The target is a repressor from Erwiniaceae, or possibly one domain of it: MNRQTIGDRIRARRKECRLTQKALAAKVGVSHVAISQWEKDETVPRGENLLRVAAALGCTPAWVFDGEGDLFMLPTSPTERAHAVPIISYQQAANWRGTAFLESPEGVSWLQSNVDLSSAAFALIITGNAMEPEFRAGDAIIIDPAVTPIPGDFVVAATGSEALFAKYRPRGMVEGEEVFELVQLNDDYPSLRSNQTPVSLAGTLIEHRRYRQKTTTQA

The starting minibinder: SAAAYAARLRRLFKEHLDNRMAALSAEEKQMFLDYFDRKAAKAPQTKKGLLKAAKEVVEIAMEEYDIWRRNGGDRRRLRRRLRRRLR

Predicted starting complex, target first:
Amino acid sequence: MNRQTIGDRIRARRKECRLTQKALAAKVGVSHVAISQWEKDETVPRGENLLRVAAALGCTPAWVFDGEGDLFMLPTSPTERAHAVPIISYQQAANWRGTAFLESPEGVSWLQSNVDLSSAAFALIITGNAMEPEFRAGDAIIIDPAVTPIPGDFVVAATGSEALFAKYRPRGMVEGEEVFELVQLNDDYPSLRSNQTPVSLAGTLIEHRRYRQKTTTQA
Amino acid sequence: SAAAYAARLRRLFKEHLDNRMAALSAEEKQMFLDYFDRKAAKAPQTKKGLLKAAKEVVEIAMEEYDIWRRNGGDRRRLRRRLRRRLR
């Protein structure tokens, strides 16, 4: 049975928060050495220091002390959890600028998300059947321009004045240039290659939503 | 009128701060709104001039918000950057 120590949990959580020992020490109000000693189990945080280190790491004192309960103190207010992205058109996505909402004559519809997104993130509503069976018309997708795709991710790409939602497949160097392929999941639709059709990536899929309502039959 | 258009841009900016940048505190959002008001007052009082000023302010807010998130949400660092940049 793997037993984690207090030090193990502090170190693991600190790394997840992307904090150095020095940065954590500053947040807790102790020396860098104190953090190092806690992580090595040479000392333990006690009293107020246990409360402060748990708060600095976004977790409960009980989890730090013995691993019980939820790791995180979940936010309970809408402002702590809510990230909203604008729902835009495919034409807007082809040349998306995060300032474009200032020119919306009718305002902007917002889609709530709990995922950490860059300020330029946006949402689209799937149309057509080119990405069936996985993505169906009416589904919402949330795209983040700040996320670099890896092979097999889904992306939005600009093709002239329109945007395409497709699977990203890098193909390496072809005739001295980096090439990628945009694959539409429906076999009735063509793939595009970056060296044959001018395309540019607009962002990477972060979240896909489909609402499925169960209709309760009432007798 | 130019004043009505500036008020519309301000309202849209506030909506953006409240929806896209909800994690900012009320103080930080107010710092951006105060900056917007100063930039709009100094811009040419035309739709084109006011829109250009508003876009510049929004671009600064987007940049500082993304930097703040990459730095782990350190509010002291964010506020220090804003005091310097939004002078």

Every structure and binding effect described here is a computed prediction, not a measurement.

## Round 1: L51K

Would we expect the L51K variant to bind less well than the starting design? Yes, weaker binding is predicted. Leu51, in the binder's third helix, rests against the target's Leu102 and Glu103, whereas lysine only grazes Glu103. Covering the leucine apparently matters more than offering the glutamate a positive charge.

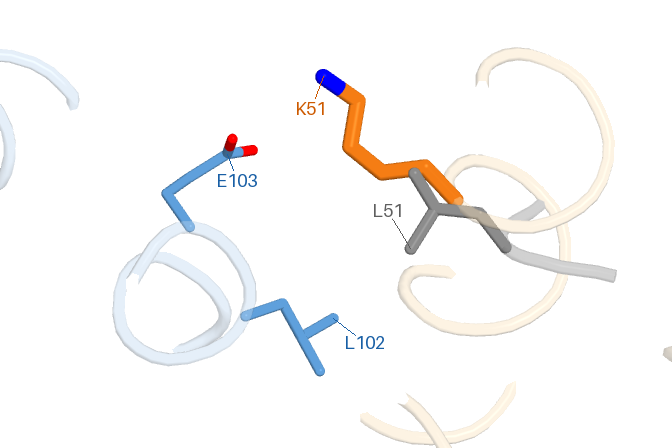
L51K beside Leu102 and Glu103, with the old side chain gray, the new one orange and target residues blue. Only one of the repeated predictions is pictured each time, with dashes for its possible hydrogen bonds; the text follows the consensus of the predictions, so the two can differ.

## Round 2: L9Q

Does L9Q undermine what the starting design does well? Yes, predicted binding falls sharply. Leu9, in the binder's first helix, also meets target Leu102. The variant cannot be placed reliably, so we can only infer that polar glutamine suits this greasy spot poorly.

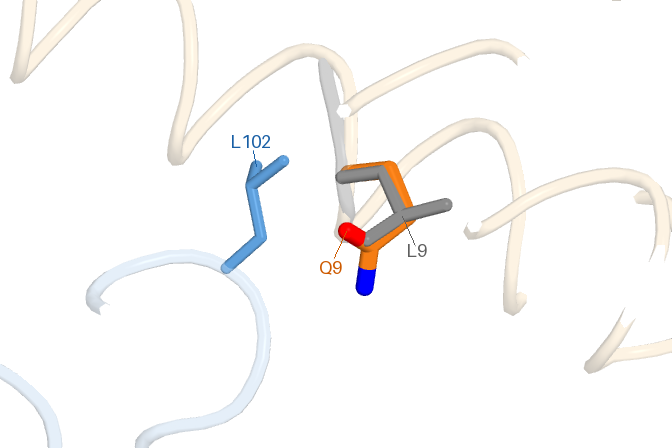
L9Q, overlaid on the earlier pose, beside target Leu102.

## Round 3: D66S

Would D66S make the binder better? Probably not; it looks worse. Third-helix Asp66 touches target Ser118 and hydrogen-bonds to the backbone and side chain of Ser119. Serine, shorter and uncharged, holds no lasting contact, presumably for lack of reach.

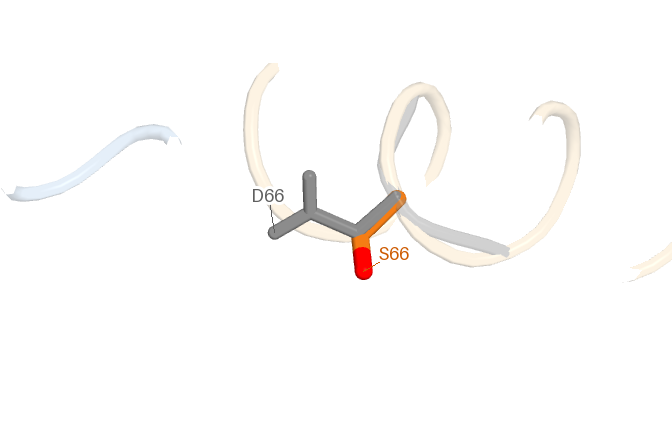
D66S, with no target residue near enough to draw.

## Round 4: R20S and A22G

Would R20S with A22G mature affinity? Yes, predicted affinity rises, and this becomes the current lead. Arg20, ending the first helix, lies against target Val85, Trp110, Leu117 and Ser119; Ser20 instead hydrogen-bonds to the backbone of target Ala84. In the adjoining loop, Gly22 gives up alanine's faint contact with target Thr79 and Ala82. Smaller residues may let the backbones approach, but neither substitution can claim the credit alone.

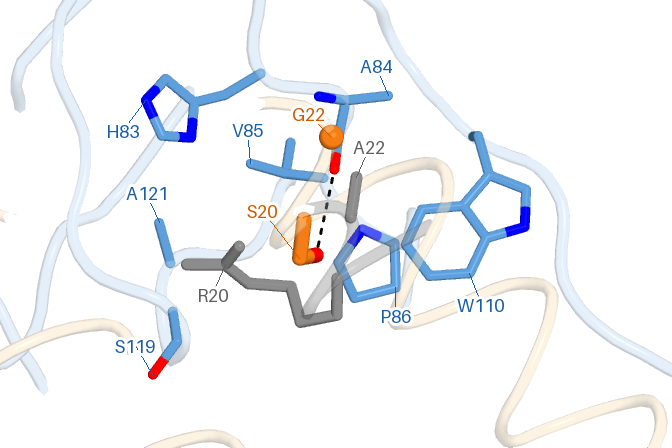
R20S and A22G with target His83 through Pro86, Trp110, Ser119 and Ala121.

## Round 5: E15T and R69K

What's the likely effect of E15T with R69K? A predicted loss in binding. In the first helix, Thr15 still touches target Trp110 but lacks glutamate's hydrogen bond to it. In the third, Lys69 keeps arginine's salt bridge to target Asp116 but releases Leu117. The binder also shifts, and either substitution could be responsible.

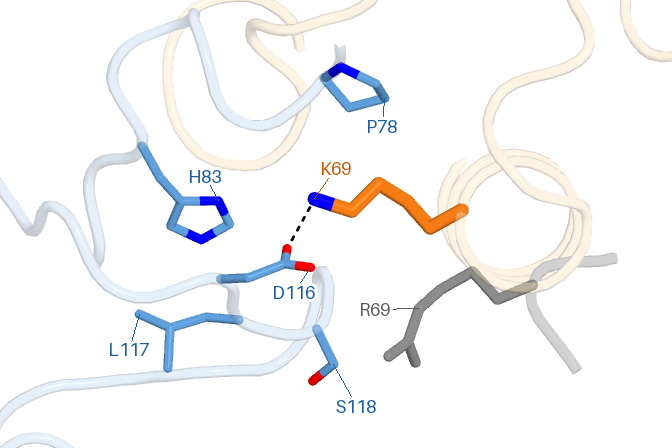
R69K with target Pro78, His83 and Asp116 through Ser118.

## Round 6: R69E

How does the R69E variant bind compared with the current lead? More weakly, by prediction. Glutamate loses the salt bridge to target Asp116 and merely brushes Arg81 and Leu117. Repulsion from the aspartate plausibly contributes.

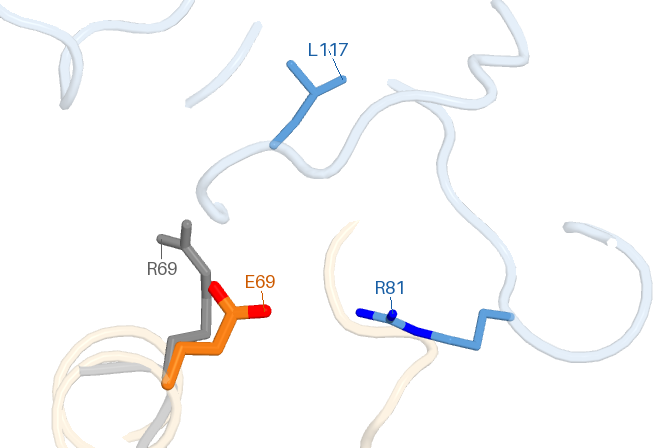
R69E near target Arg81 and Leu117.

## Round 7: L12K

Would we expect L12K to weaken binding? No, better binding is predicted, and the substitution is kept. Like leucine, first-helix Lys12 lies against target Phe101 and Leu102, but it adds hydrogen bonds to Ser104 and the Pro105 backbone. Its carbon chain seems to do leucine's job while its amine reaches polar partners. The binder's Arg8 and Arg11 also gain salt bridges to target Glu106.

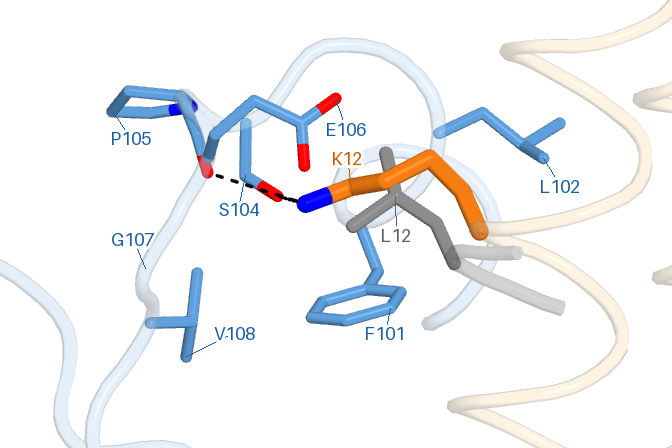
L12K with target Phe101, Leu102 and Ser104 through Val108.

## Round 8: M62Q

Does M62Q undermine the current lead? Yes, modelled binding declines. Third-helix Met62 nestles against target Gly98, Ser119 and Ala120. Glutamine gains a hydrogen bond to the Gly98 backbone but leaves Ala120, while the binder's Arg8 and Lys12 lose hydrogen bonds. The cost may lie partly in these wider disturbances.

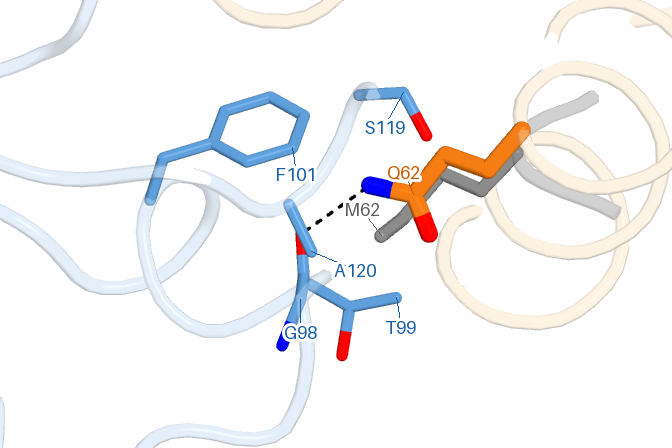
M62Q with target Gly98, Thr99, Phe101, Ser119 and Ala120.

## Round 9: H16I

Would H16I make the binder better? Probably, yes, and it joins the current lead. First-helix His16 touches target Gly98 and Phe101; isoleucine keeps only Phe101. No new contact explains the gain, though a wholly nonpolar side chain may suit that aromatic ring better.

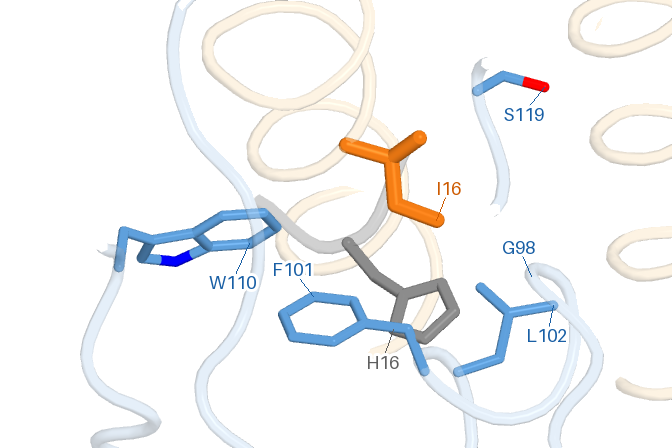
H16I with target Gly98, Phe101, Leu102, Trp110 and Ser119.

## Round 10: R69H

Would R69H count as affinity maturation? No, it erodes predicted affinity. Arg69 runs along target Asp116, Leu117 and Ser118, pairing with the aspartate and hydrogen-bonding to the Leu117 backbone. Histidine scarcely reaches Asp116, and the pose moves. It probably lacks both the length and the dependable charge.

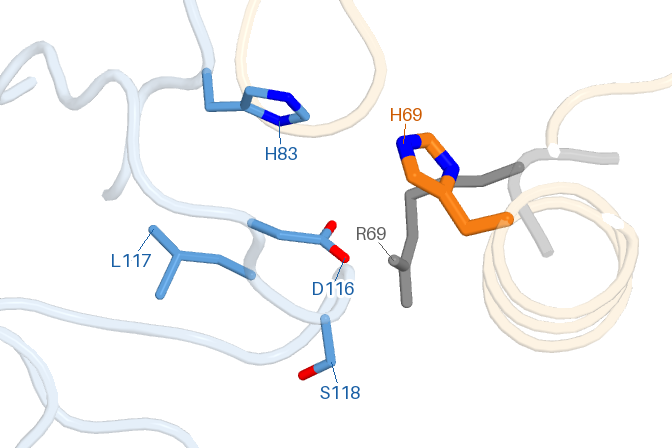
R69H with target His83 and Asp116 through Ser118.

## Round 11: R8K

What's the likely effect of R8K? No real change in predicted binding, so arginine stays. First-helix Arg8 hydrogen-bonds to the target backbone at Leu102 and Ser104 and pairs with Glu106; lysine only skims Glu106. These bonds seem to be worth less than they look.

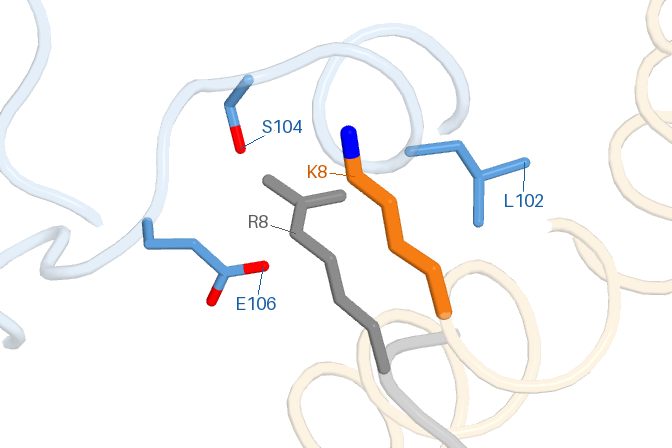
R8K with target Leu102, Ser104 and Glu106.

## Round 12: K12R and I16V

How does a variant with K12R and I16V compare with the current lead? It is predicted to bind far more weakly. Arg12 keeps most of lysine's contacts and adds target Gly107, but loses the bond to Ser104's side chain. Val16 still touches target Phe101. The binder shifts and its Arg8 loses its bonds. Both substitutions preserve chemistry, so fit may be the problem, though we cannot say at which position.

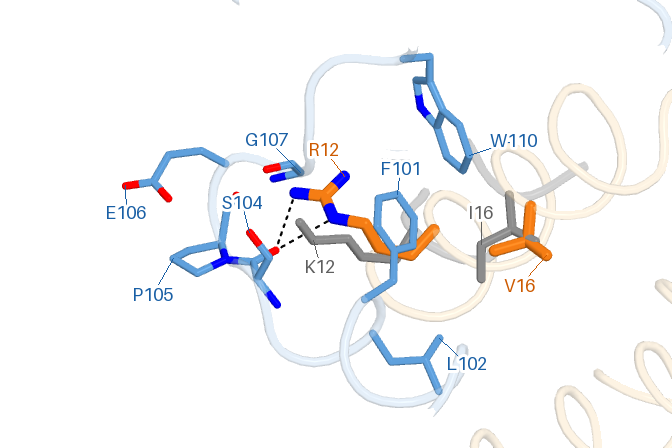
K12R and I16V with target Phe101, Leu102, Ser104 through Gly107, and Trp110.

## Round 13: M62Q

With Ile16 now in the binder, would we expect M62Q to weaken binding? No, comparable binding is predicted, and methionine stays. Glutamine keeps target Ser119 but leaves Gly98 and Ala120. This time the binder's Lys12 retains its bonds, which may explain the difference from round 8.

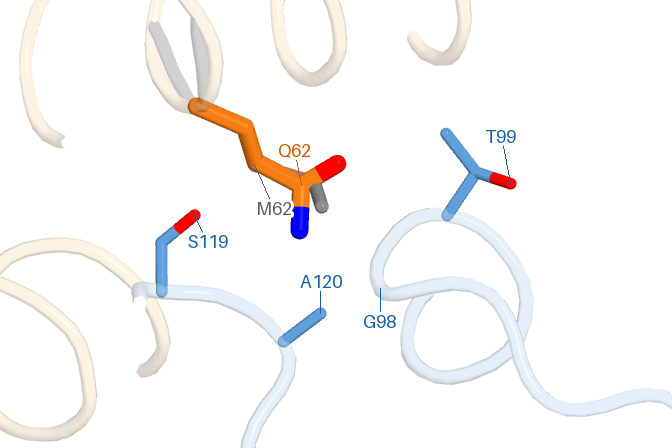
M62Q with target Gly98, Thr99, Ser119 and Ala120.

## Round 14: R69K

Does R69K alone undermine the current lead? Yes, the predicted loss is large. Lysine preserves the salt bridge to target Asp116 but abandons Leu117 and Ser118, and the binder's Arg8 loses its bonds too. Charge alone appears insufficient: arginine's broad tip can engage an aspartate and a backbone together.

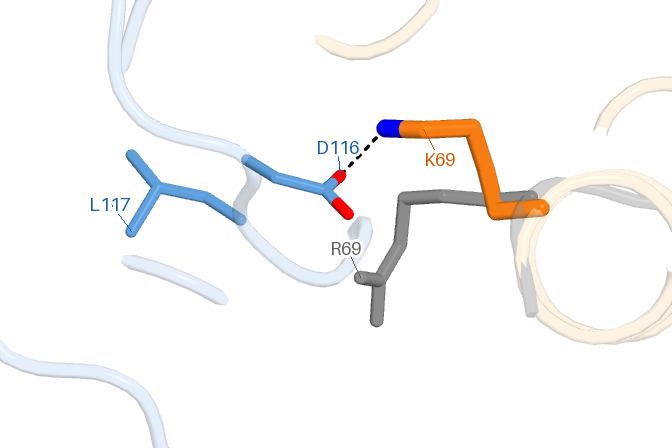
R69K beside target Asp116 and Leu117.

## Round 15: A23E and W68F

Would A23E with W68F improve the binder? Probably not; it looks worse. Loop position 23 trades glancing contact with target Arg81 for His83, staying near Ala82, and third-helix position 68 has no stable target contact either way. The binder's Asp66 slips off target Ser118, but the contacts offer no clear explanation.

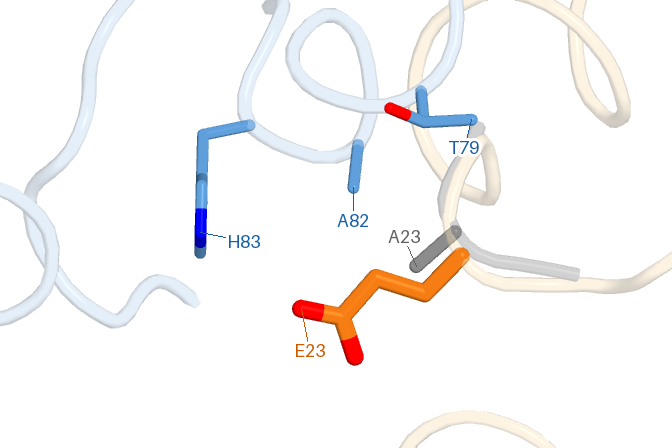
A23E near target Thr79, Ala82 and His83.

## Round 16: R8N and R75Y

Would R8N with R75Y mature affinity? No, computed affinity drops. Asn8 loses all of arginine's target contacts, while position 75, in the fourth helix, has no steady ones before or after. The pose shifts, and the binder's Leu51 leaves target Leu102. Since R8K sheds the same bonds harmlessly, the shift or R75Y may matter more.

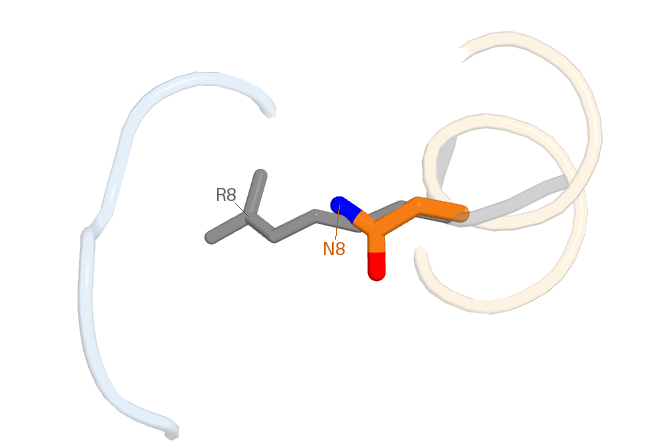
R8N, with no target residue near enough to draw.

## Round 17: N71R

What's the likely effect of N71R? Predicted binding stays about level, and asparagine remains. Neither side chain holds on to the target from this third-helix position, so the added charge presumably has little to do.

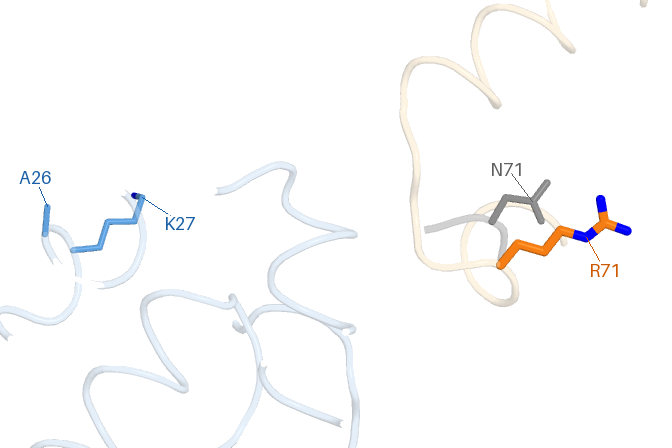
N71R with target Ala26 and Lys27.

## Round 18: E15T and M62Q

How does a variant with E15T and M62Q bind? Much as the current lead does, by prediction, so neither is adopted. Thr15 stays against target Phe101 and Trp110 without the hydrogen bond, and Gln62 keeps only target Ser119. New contacts, including a salt bridge from Lys12 to target Glu106, may compensate.

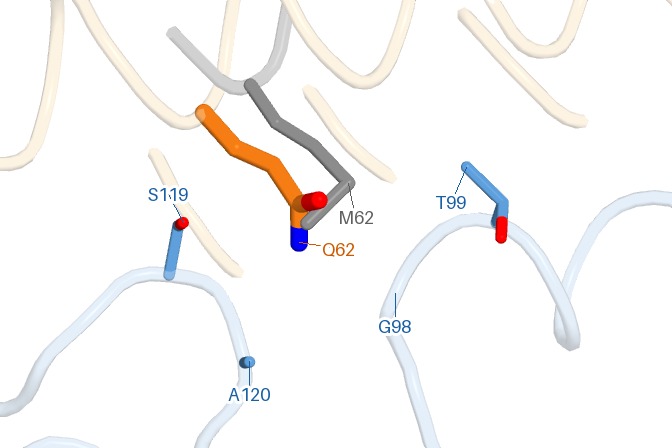
M62Q near target Gly98, Thr99, Ser119 and Ala120.

## What this target wants

The best design carries L12K, H16I, R20S and A22G, and is predicted to bind far better than the start: SAAAYAARLRRKFKEILDNSMGALSAEEKQMFLDYFDRKAAKAPQTKKGLLKAAKEVVEIAMEEYDIWRRNGGDRRRLRRRLRRRLR

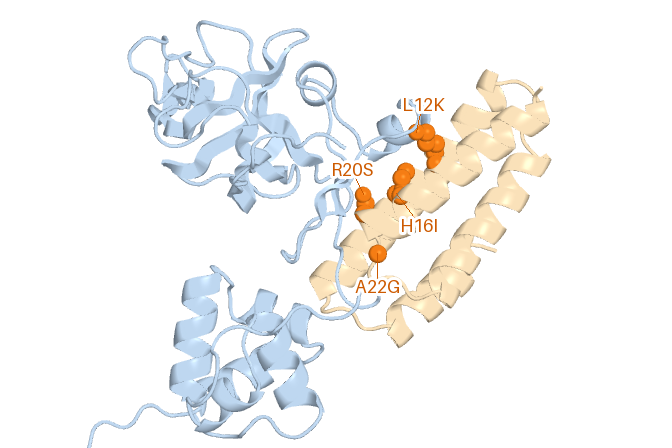
The final complex, with the target pale blue, the binder pale orange and substituted side chains as orange spheres.

The predictions favor nonpolar cover for target Phe101 and Leu102, supplied by the binder's Leu9, Ile16, Leu51 and Val58. At that patch's edge they favor Lys12, which combines packing with hydrogen bonds. Along target Asp116 through Ser119, they favor the binder's Arg69 and Asp66, each bonding to both side chain and backbone. Small residues at binder positions 20 and 22 are favored as a pair, near where Asn19 bonds to the backbone of target Ala84.

The binder appears to tolerate R8K, N71R and, in some settings, M62Q and E15T. The predictions argue against glutamine at 9, lysine at 51, serine at 66 and every replacement tried for Arg69. Even substitutions that look conservative, such as R69K or K12R with I16V, can carry a large predicted cost.